The target is a four helix bundle protein from Bacteroidota.

Target sequence: MIERPHTQMPVWQKTMQLIHLIYTVSATFPESEKEGLGRKIKNRLTDIPVSIASALGSGIQPGSSAHLRHALEAITEVETLLYVATRVSILRPNEFEQFQDELVAIQQELMSLISRVDKKKR

Starting binder sequence: MLSPNKRAVLRDRIEFLAEQQGMTTEEFARKYFGEEPVDLSDLPPETRRKVEVLRRDYRGEWRRILA

All structures here are computed, and each outcome comes from comparing predicted interfaces, not from measurement.

## Round 1: Asp12

Replacing binder Asp12 with Ser moves predicted binding downward. In helix 1, Asp12 rests against target Arg92 and Glu95 and hydrogen bonds to target Asn94. Serine removes a negative charge near Glu95, which might seem helpful, but the variant cannot be placed reliably on the target, so the cause of the loss is unclear. The starting design remains the current lead.

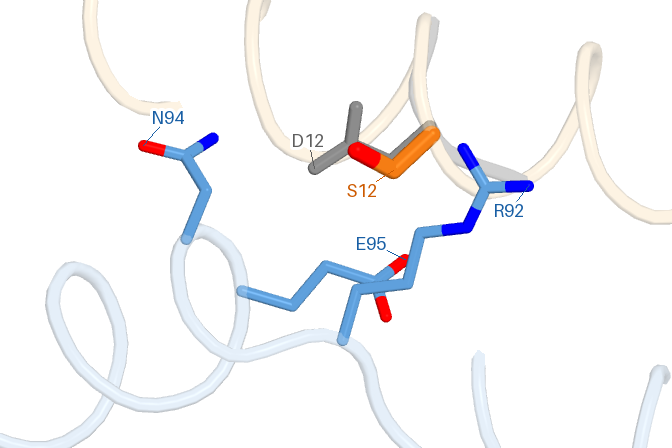
Asp12 to Ser, with the old side chain in gray, the new one in orange, and target Arg92, Asn94 and Glu95 in blue. Each close-up shows one of several predicted models, with close polar atoms joined by dashes; the text counts only contacts that most of the models share.

## Round 2: Arg13

The Arg13 to Trp variant is predicted to be an impaired binder. From helix 1, Arg13 touches target Val25, hydrogen bonds to target Thr28 and the Ile90 backbone, and forms a salt bridge with target Glu95. Tryptophan's rigid, neutral ring probably cannot reproduce that polar network, and no dependable complex emerges. Arg13 stays.

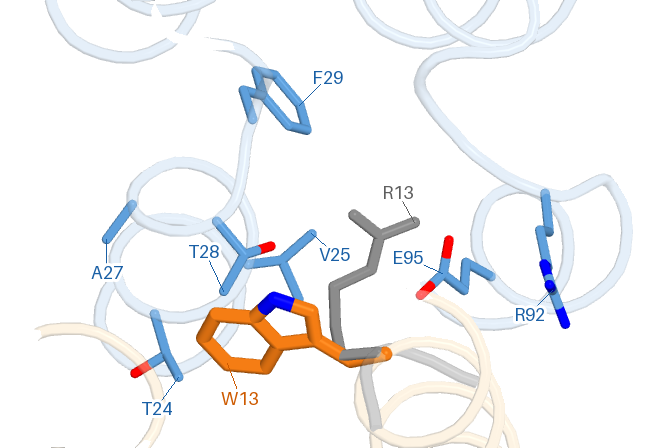
Arg13 to Trp, near target Val25, Thr28 and Glu95.

## Round 3: Arg13 and Glu46

If Arg13 to Leu and Glu46 to Met are introduced together, binding is expected to weaken. Methionine removes a helix 3 charge that sits unfavorably near target Glu31, but leucine's side chain can make none of arginine's polar bonds. The second effect may dominate, although the binder's placement is uncertain and neither replacement is tested alone. Both are dropped.

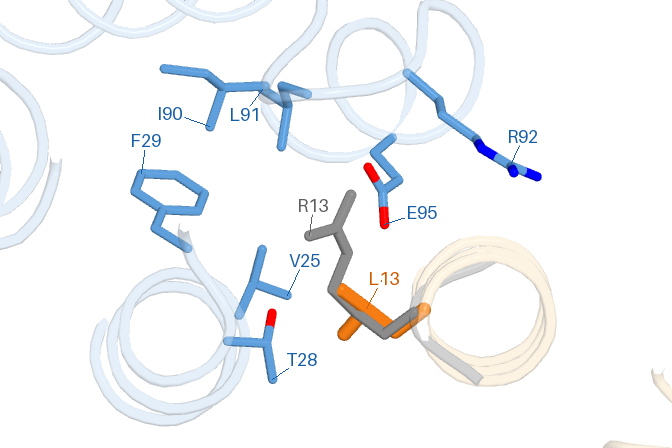
Arg13 to Leu, among target Val25, Thr28, Ile90 and Glu95.

## Round 4: Asp57

Asp57 to Asn sends predicted binding sharply upward. In helix 3, Asp57 hydrogen bonds to target His20 and Thr24. Asparagine keeps the bond to Thr24, also packs against it, and engages His20 through a backbone hydrogen bond. A neutral amide, able both to donate and to accept hydrogen bonds, may suit this patch better than a carboxylate.

Distant contacts shift too: binder Lys6 gains a salt bridge with target Glu102, while Arg13 loses its hydrogen bond to target Thr28, so the benefit need not be purely local. This variant becomes the current lead.

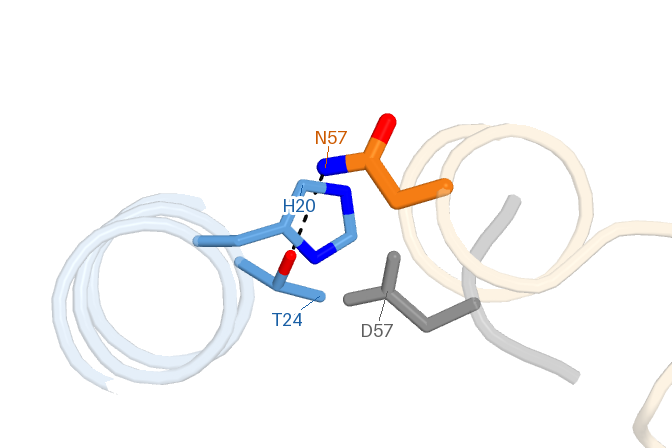
Asp57 to Asn, beside target His20 and Thr24.

## Round 5: Val9

With Val9 to Phe, the verdict is a severely impaired binder in the prediction. Val9, in helix 1, nestles among target Leu21, Glu95, Gln98 and Phe99. Phenylalanine is also hydrophobic, but its ring is probably too large for that space; no reliable bound structure is available to confirm this. Valine is kept.

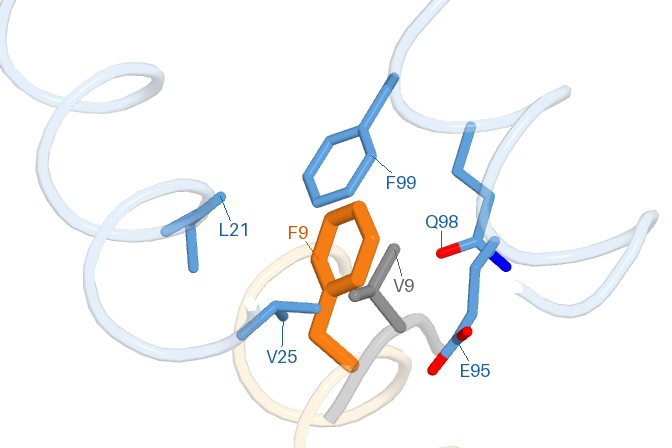
Val9 to Phe, among target Leu21, Glu95, Gln98 and Phe99.

## Round 6: Arg13

If Arg13 to Ala is introduced, modelled binding weakens greatly. A methyl group cannot reach the target's Ile90 backbone or pair with its Glu95 as arginine does, and the binder finds no convincing position. With aromatic, aliphatic and small replacements all faring worse, the likely requirement is arginine's combination of reach, charge and hydrogen bond donors. The current lead is unchanged.

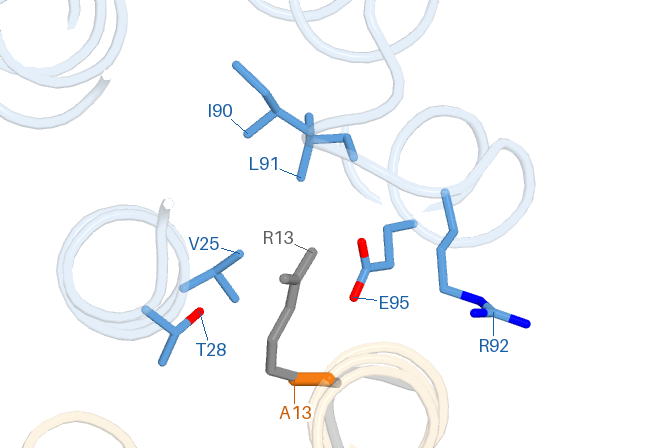
Arg13 to Ala, with target Thr28, Ile90 and Glu95.

## Round 7: Glu15 and Asn57

Glu15 to Asp with Asn57 to Glu drives predicted binding steeply downward. Glu15, in helix 1, forms a salt bridge with target Arg92, which the shorter aspartate may struggle to reach. Glu57 brings negative charge back beside target His20 and Thr24, now on a longer side chain. Either could be responsible, and the modelled complex is too uncertain to say. Neither is kept.

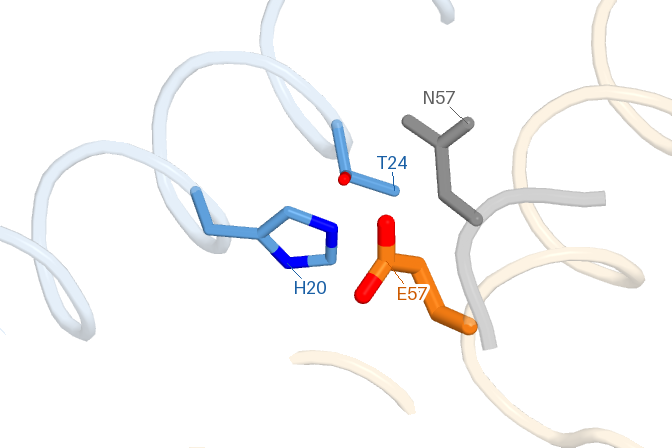
Asn57 to Glu, beside target His20 and Thr24.

## Round 8: Leu10 and Tyr58

The variant combining Leu10 to Phe and Tyr58 to Asp is a far poorer binder by prediction. Leu10 in helix 1 and Tyr58 in helix 3 both contact target Leu21, and the tyrosine also lies against target His20 and Thr24, hydrogen bonding to the histidine. Phenylalanine may crowd this patch, while aspartate swaps a broad ring for a small charged group. No trustworthy arrangement results, and both are discarded.

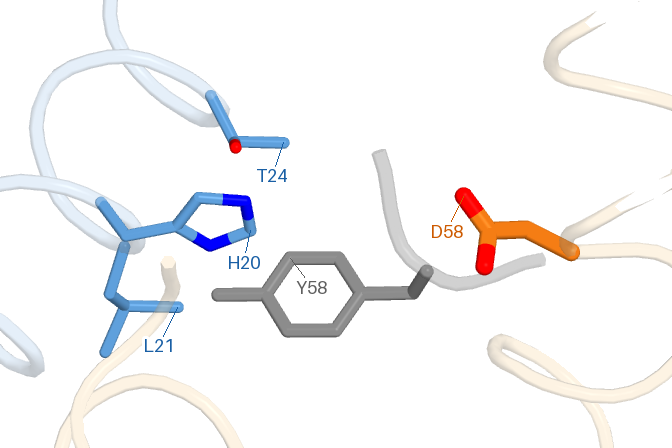
Tyr58 to Asp, facing target His20, Leu21 and Thr24.

## Round 9: Lys6 and Phe16

If Lys6 to Leu and Phe16 to Gln are introduced into helix 1, binding is expected to improve. Lys6 touches target Gln17 and Leu21 and pairs with target Glu102. Leucine gives up that salt bridge but extends the packing to target Leu18 and Phe99. Gln16 retains phenylalanine's contact with target Arg92 and adds a hydrogen bond to target Glu95.

Wider hydrophobic contact and the new polar bond are both plausible contributors, so neither replacement gets sole credit. Both enter the current lead.

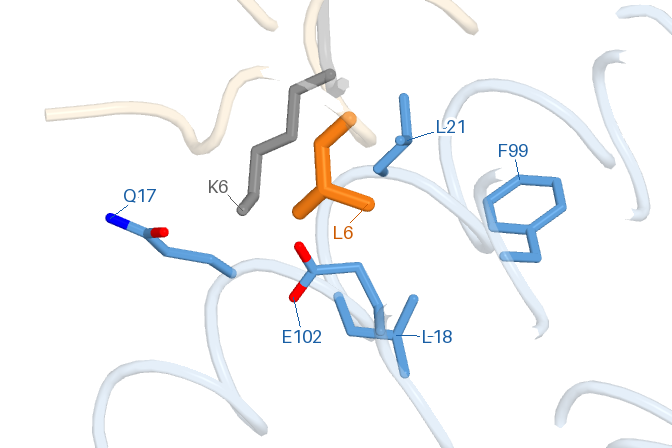
Lys6 to Leu, among target Gln17, Leu18, Leu21, Phe99 and Glu102.

## Round 10: Asn5

Asn5 to Ser moves predicted binding in no clear direction. Near the start of helix 1, Asn5 touches target Gln98 and Glu102 and hydrogen bonds to the latter. Serine touches and bonds to Gln98, which looks like an even trade. The current lead keeps Asn5.

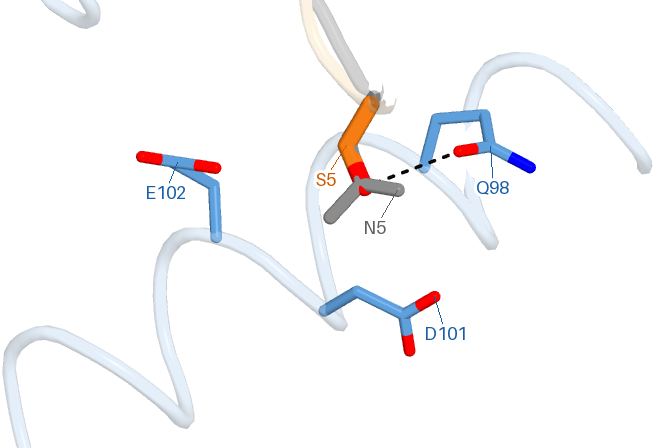
Asn5 to Ser, near target Gln98, Asp101 and Glu102.

## Round 11: Leu54 and Tyr58

For Leu54 to Lys with Tyr58 to Leu, the computed verdict is a badly impaired binder. In helix 3, Leu54 leans on target Thr28, where lysine would introduce a charge. Leucine at position 58 is hydrophobic but lacks the ring and hydroxyl that tyrosine presents to target His20, Leu21 and Thr24. Either change could explain why the binder has no well-defined placement. Neither carries forward.

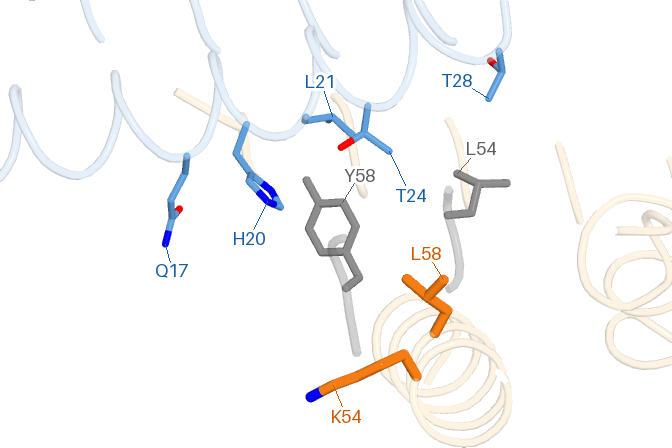
Tyr58 to Leu and Leu54 to Lys, with target His20, Leu21, Thr24 and Thr28.

## Round 12: Asn5 and Asp12

If Asn5 to Ser and Asp12 to Ser are made together, predicted binding improves. Ser5 hydrogen bonds to target Gln98 while still touching target Glu102. Ser12 gives up a salt bridge with target Arg92, keeps the bond to target Asn94, and replaces repulsion from target Glu95 with a hydrogen bond. Binder Gln16 loses its own bond to that glutamate.

Recall that Ser12 was unfavorable in the starting design and Ser5 alone made little difference. The value of Ser12 thus seems to depend on context, whether Ser5, the earlier replacements or both. The pair joins the current lead.

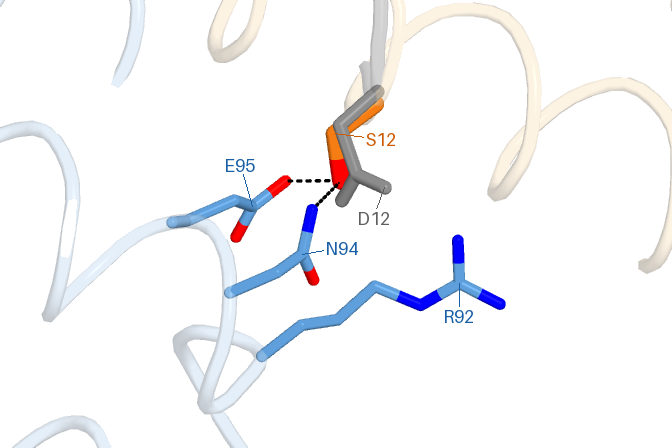
Asp12 to Ser, beside target Arg92, Asn94 and Glu95.

## Round 13: Leu6

Leu6 to Thr shifts predicted binding upward. Leucine contacts target Gln17, Leu18, Leu21 and Glu102, whereas the smaller, more polar threonine touches only Leu21. Binder Ser5 gains a hydrogen bond to target Glu102, but binder Met1 and Ser3 lose bonds to the target. These contacts do not readily explain the gain. Thr6 is carried into the current lead.

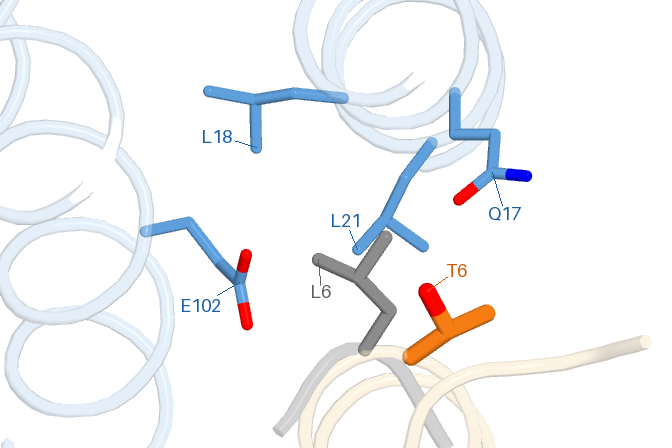
Leu6 to Thr, with target Gln17, Leu18, Leu21 and Glu102.

## Round 14: Lys50 and Tyr58

The Lys50 to Arg and Tyr58 to Glu variant is predicted to be a much weaker binder. Lys50, in helix 3, contacts target Thr28 and bonds to its backbone, a role arginine could plausibly fill. Glutamate is the more drastic change, removing the ring that covers target His20, Leu21 and Thr24, and the complex is again poorly defined.

Suspicion falls on losing Tyr58, though it has only been replaced alongside another residue. The current lead stands.

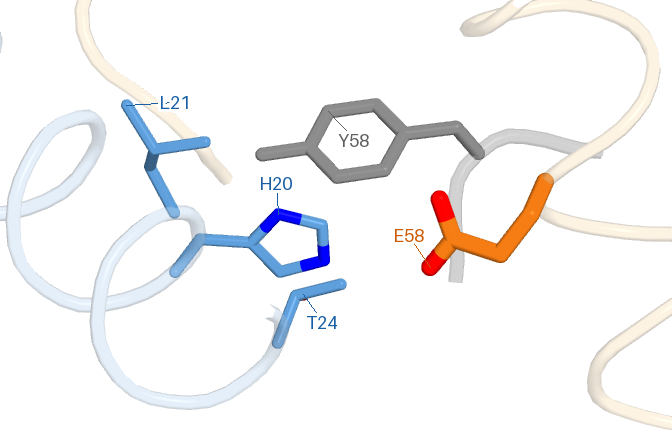
Tyr58 to Glu, facing target His20, Leu21 and Thr24.

## Round 15: Thr6

If Thr6 to Tyr is introduced, binding is expected to stay about the same. Tyrosine keeps the contact with target Leu21, reaches target Gln17, Leu18 and Glu102, and hydrogen bonds to the backbones of Gln17 and Leu18. Meanwhile binder Ser5 and Val9 lose packing contacts, which may offset those additions. Thr6 remains.

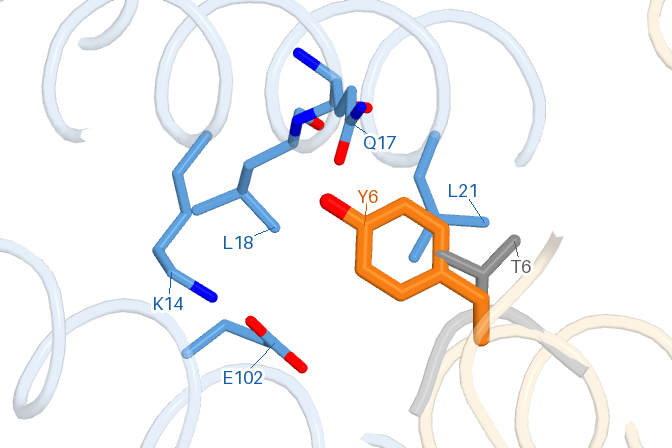
Thr6 to Tyr, among target Gln17, Leu18, Leu21 and Glu102.

## Round 16: Ser12 and Asn57

Ser12 to Lys with Asn57 to His pushes predicted binding far downward. In the current lead, Ser12 hydrogen bonds to target Arg92, Asn94 and Glu95. Lysine loses those bonds and sets a positive charge beside Arg92. His57 still contacts target His20 and Thr24 but lacks asparagine's hydrogen bond to the threonine. Binder Ser5 and Ala8 also lose contacts. Both replacements may contribute, and both are dropped.

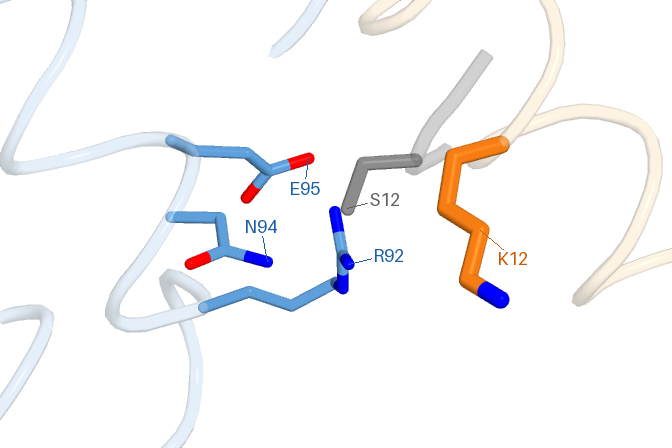
Ser12 to Lys, near target Arg92, Asn94 and Glu95.

## Round 17: Ser12 and Val53

Ser12 to Glu with Val53 to Ala yields a strongly impaired binder in the prediction. Glutamate gains a salt bridge with target Arg92 but forfeits serine's hydrogen bonds. In helix 3, Val53 sits against target Ala27, which alanine only grazes. Binder Ser5 and Ala8 again lose contacts. The new charge pair apparently cannot repay these losses, though the two replacements are not separated. Neither is kept.

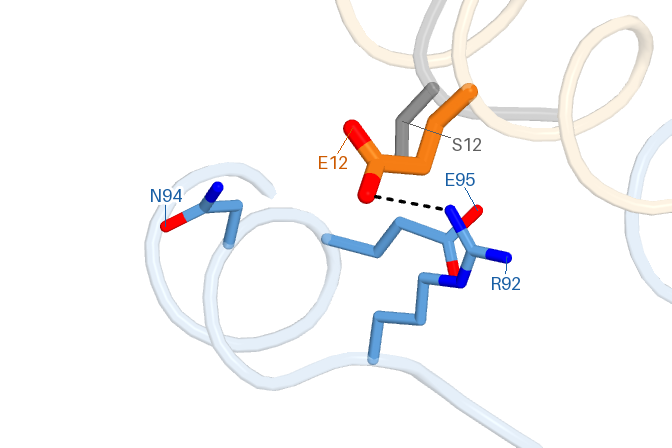
Ser12 to Glu, near target Arg92, Asn94 and Glu95.

## The resulting design

The best design overall is the lead from round 13, predicted to bind far better than the start. It carries Asn5 to Ser, Lys6 to Thr, Asp12 to Ser, Phe16 to Gln and Asp57 to Asn.

Final binder sequence: MLSPSTRAVLRSRIEQLAEQQGMTTEEFARKYFGEEPVDLSDLPPETRRKVEVLRRNYRGEWRRILA

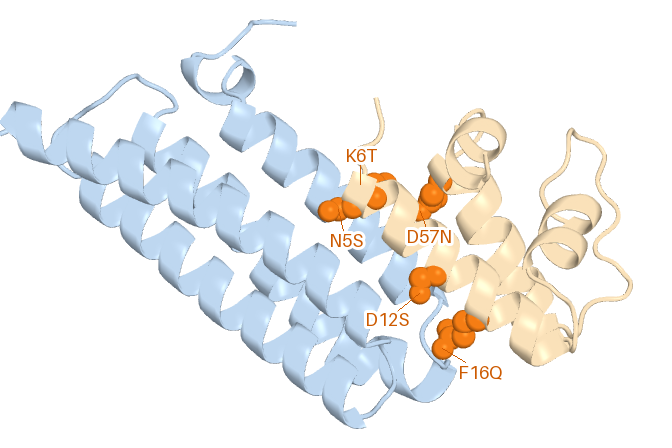
The whole final complex, with the target in pale blue, the binder in pale orange, and side chains that differ from the start as orange spheres.

## What this target wants

Along binder helix 1, the predictions favor a compact hydrophobic residue at position 9 and arginine at 13, which reaches target Thr28, Ile90 and Glu95. Small hydroxyl side chains work together at 5 and 12, the first bonding to target Gln98 and Glu102, the second to target Arg92, Asn94 and Glu95. Binder Glu15, Gln16 and Glu19 give target Arg92 acidic and polar company. Position 6 is more permissive, accepting threonine and tyrosine about equally.

Along helix 3, they favor a neutral amide at 57, the largest gain from a single replacement, and probably tyrosine at 58, beside target His20, Leu21 and Thr24. Binder Val53 and Leu54 supply nonpolar packing on target Ala27 and Thr28, though evidence for positions 53, 54 and 58 comes only from paired replacements.

The predictions argue against a bulky ring at 9 or giving up Arg13 and, less directly, against long charged side chains at 12, glutamate or histidine at 57, or removing Tyr58.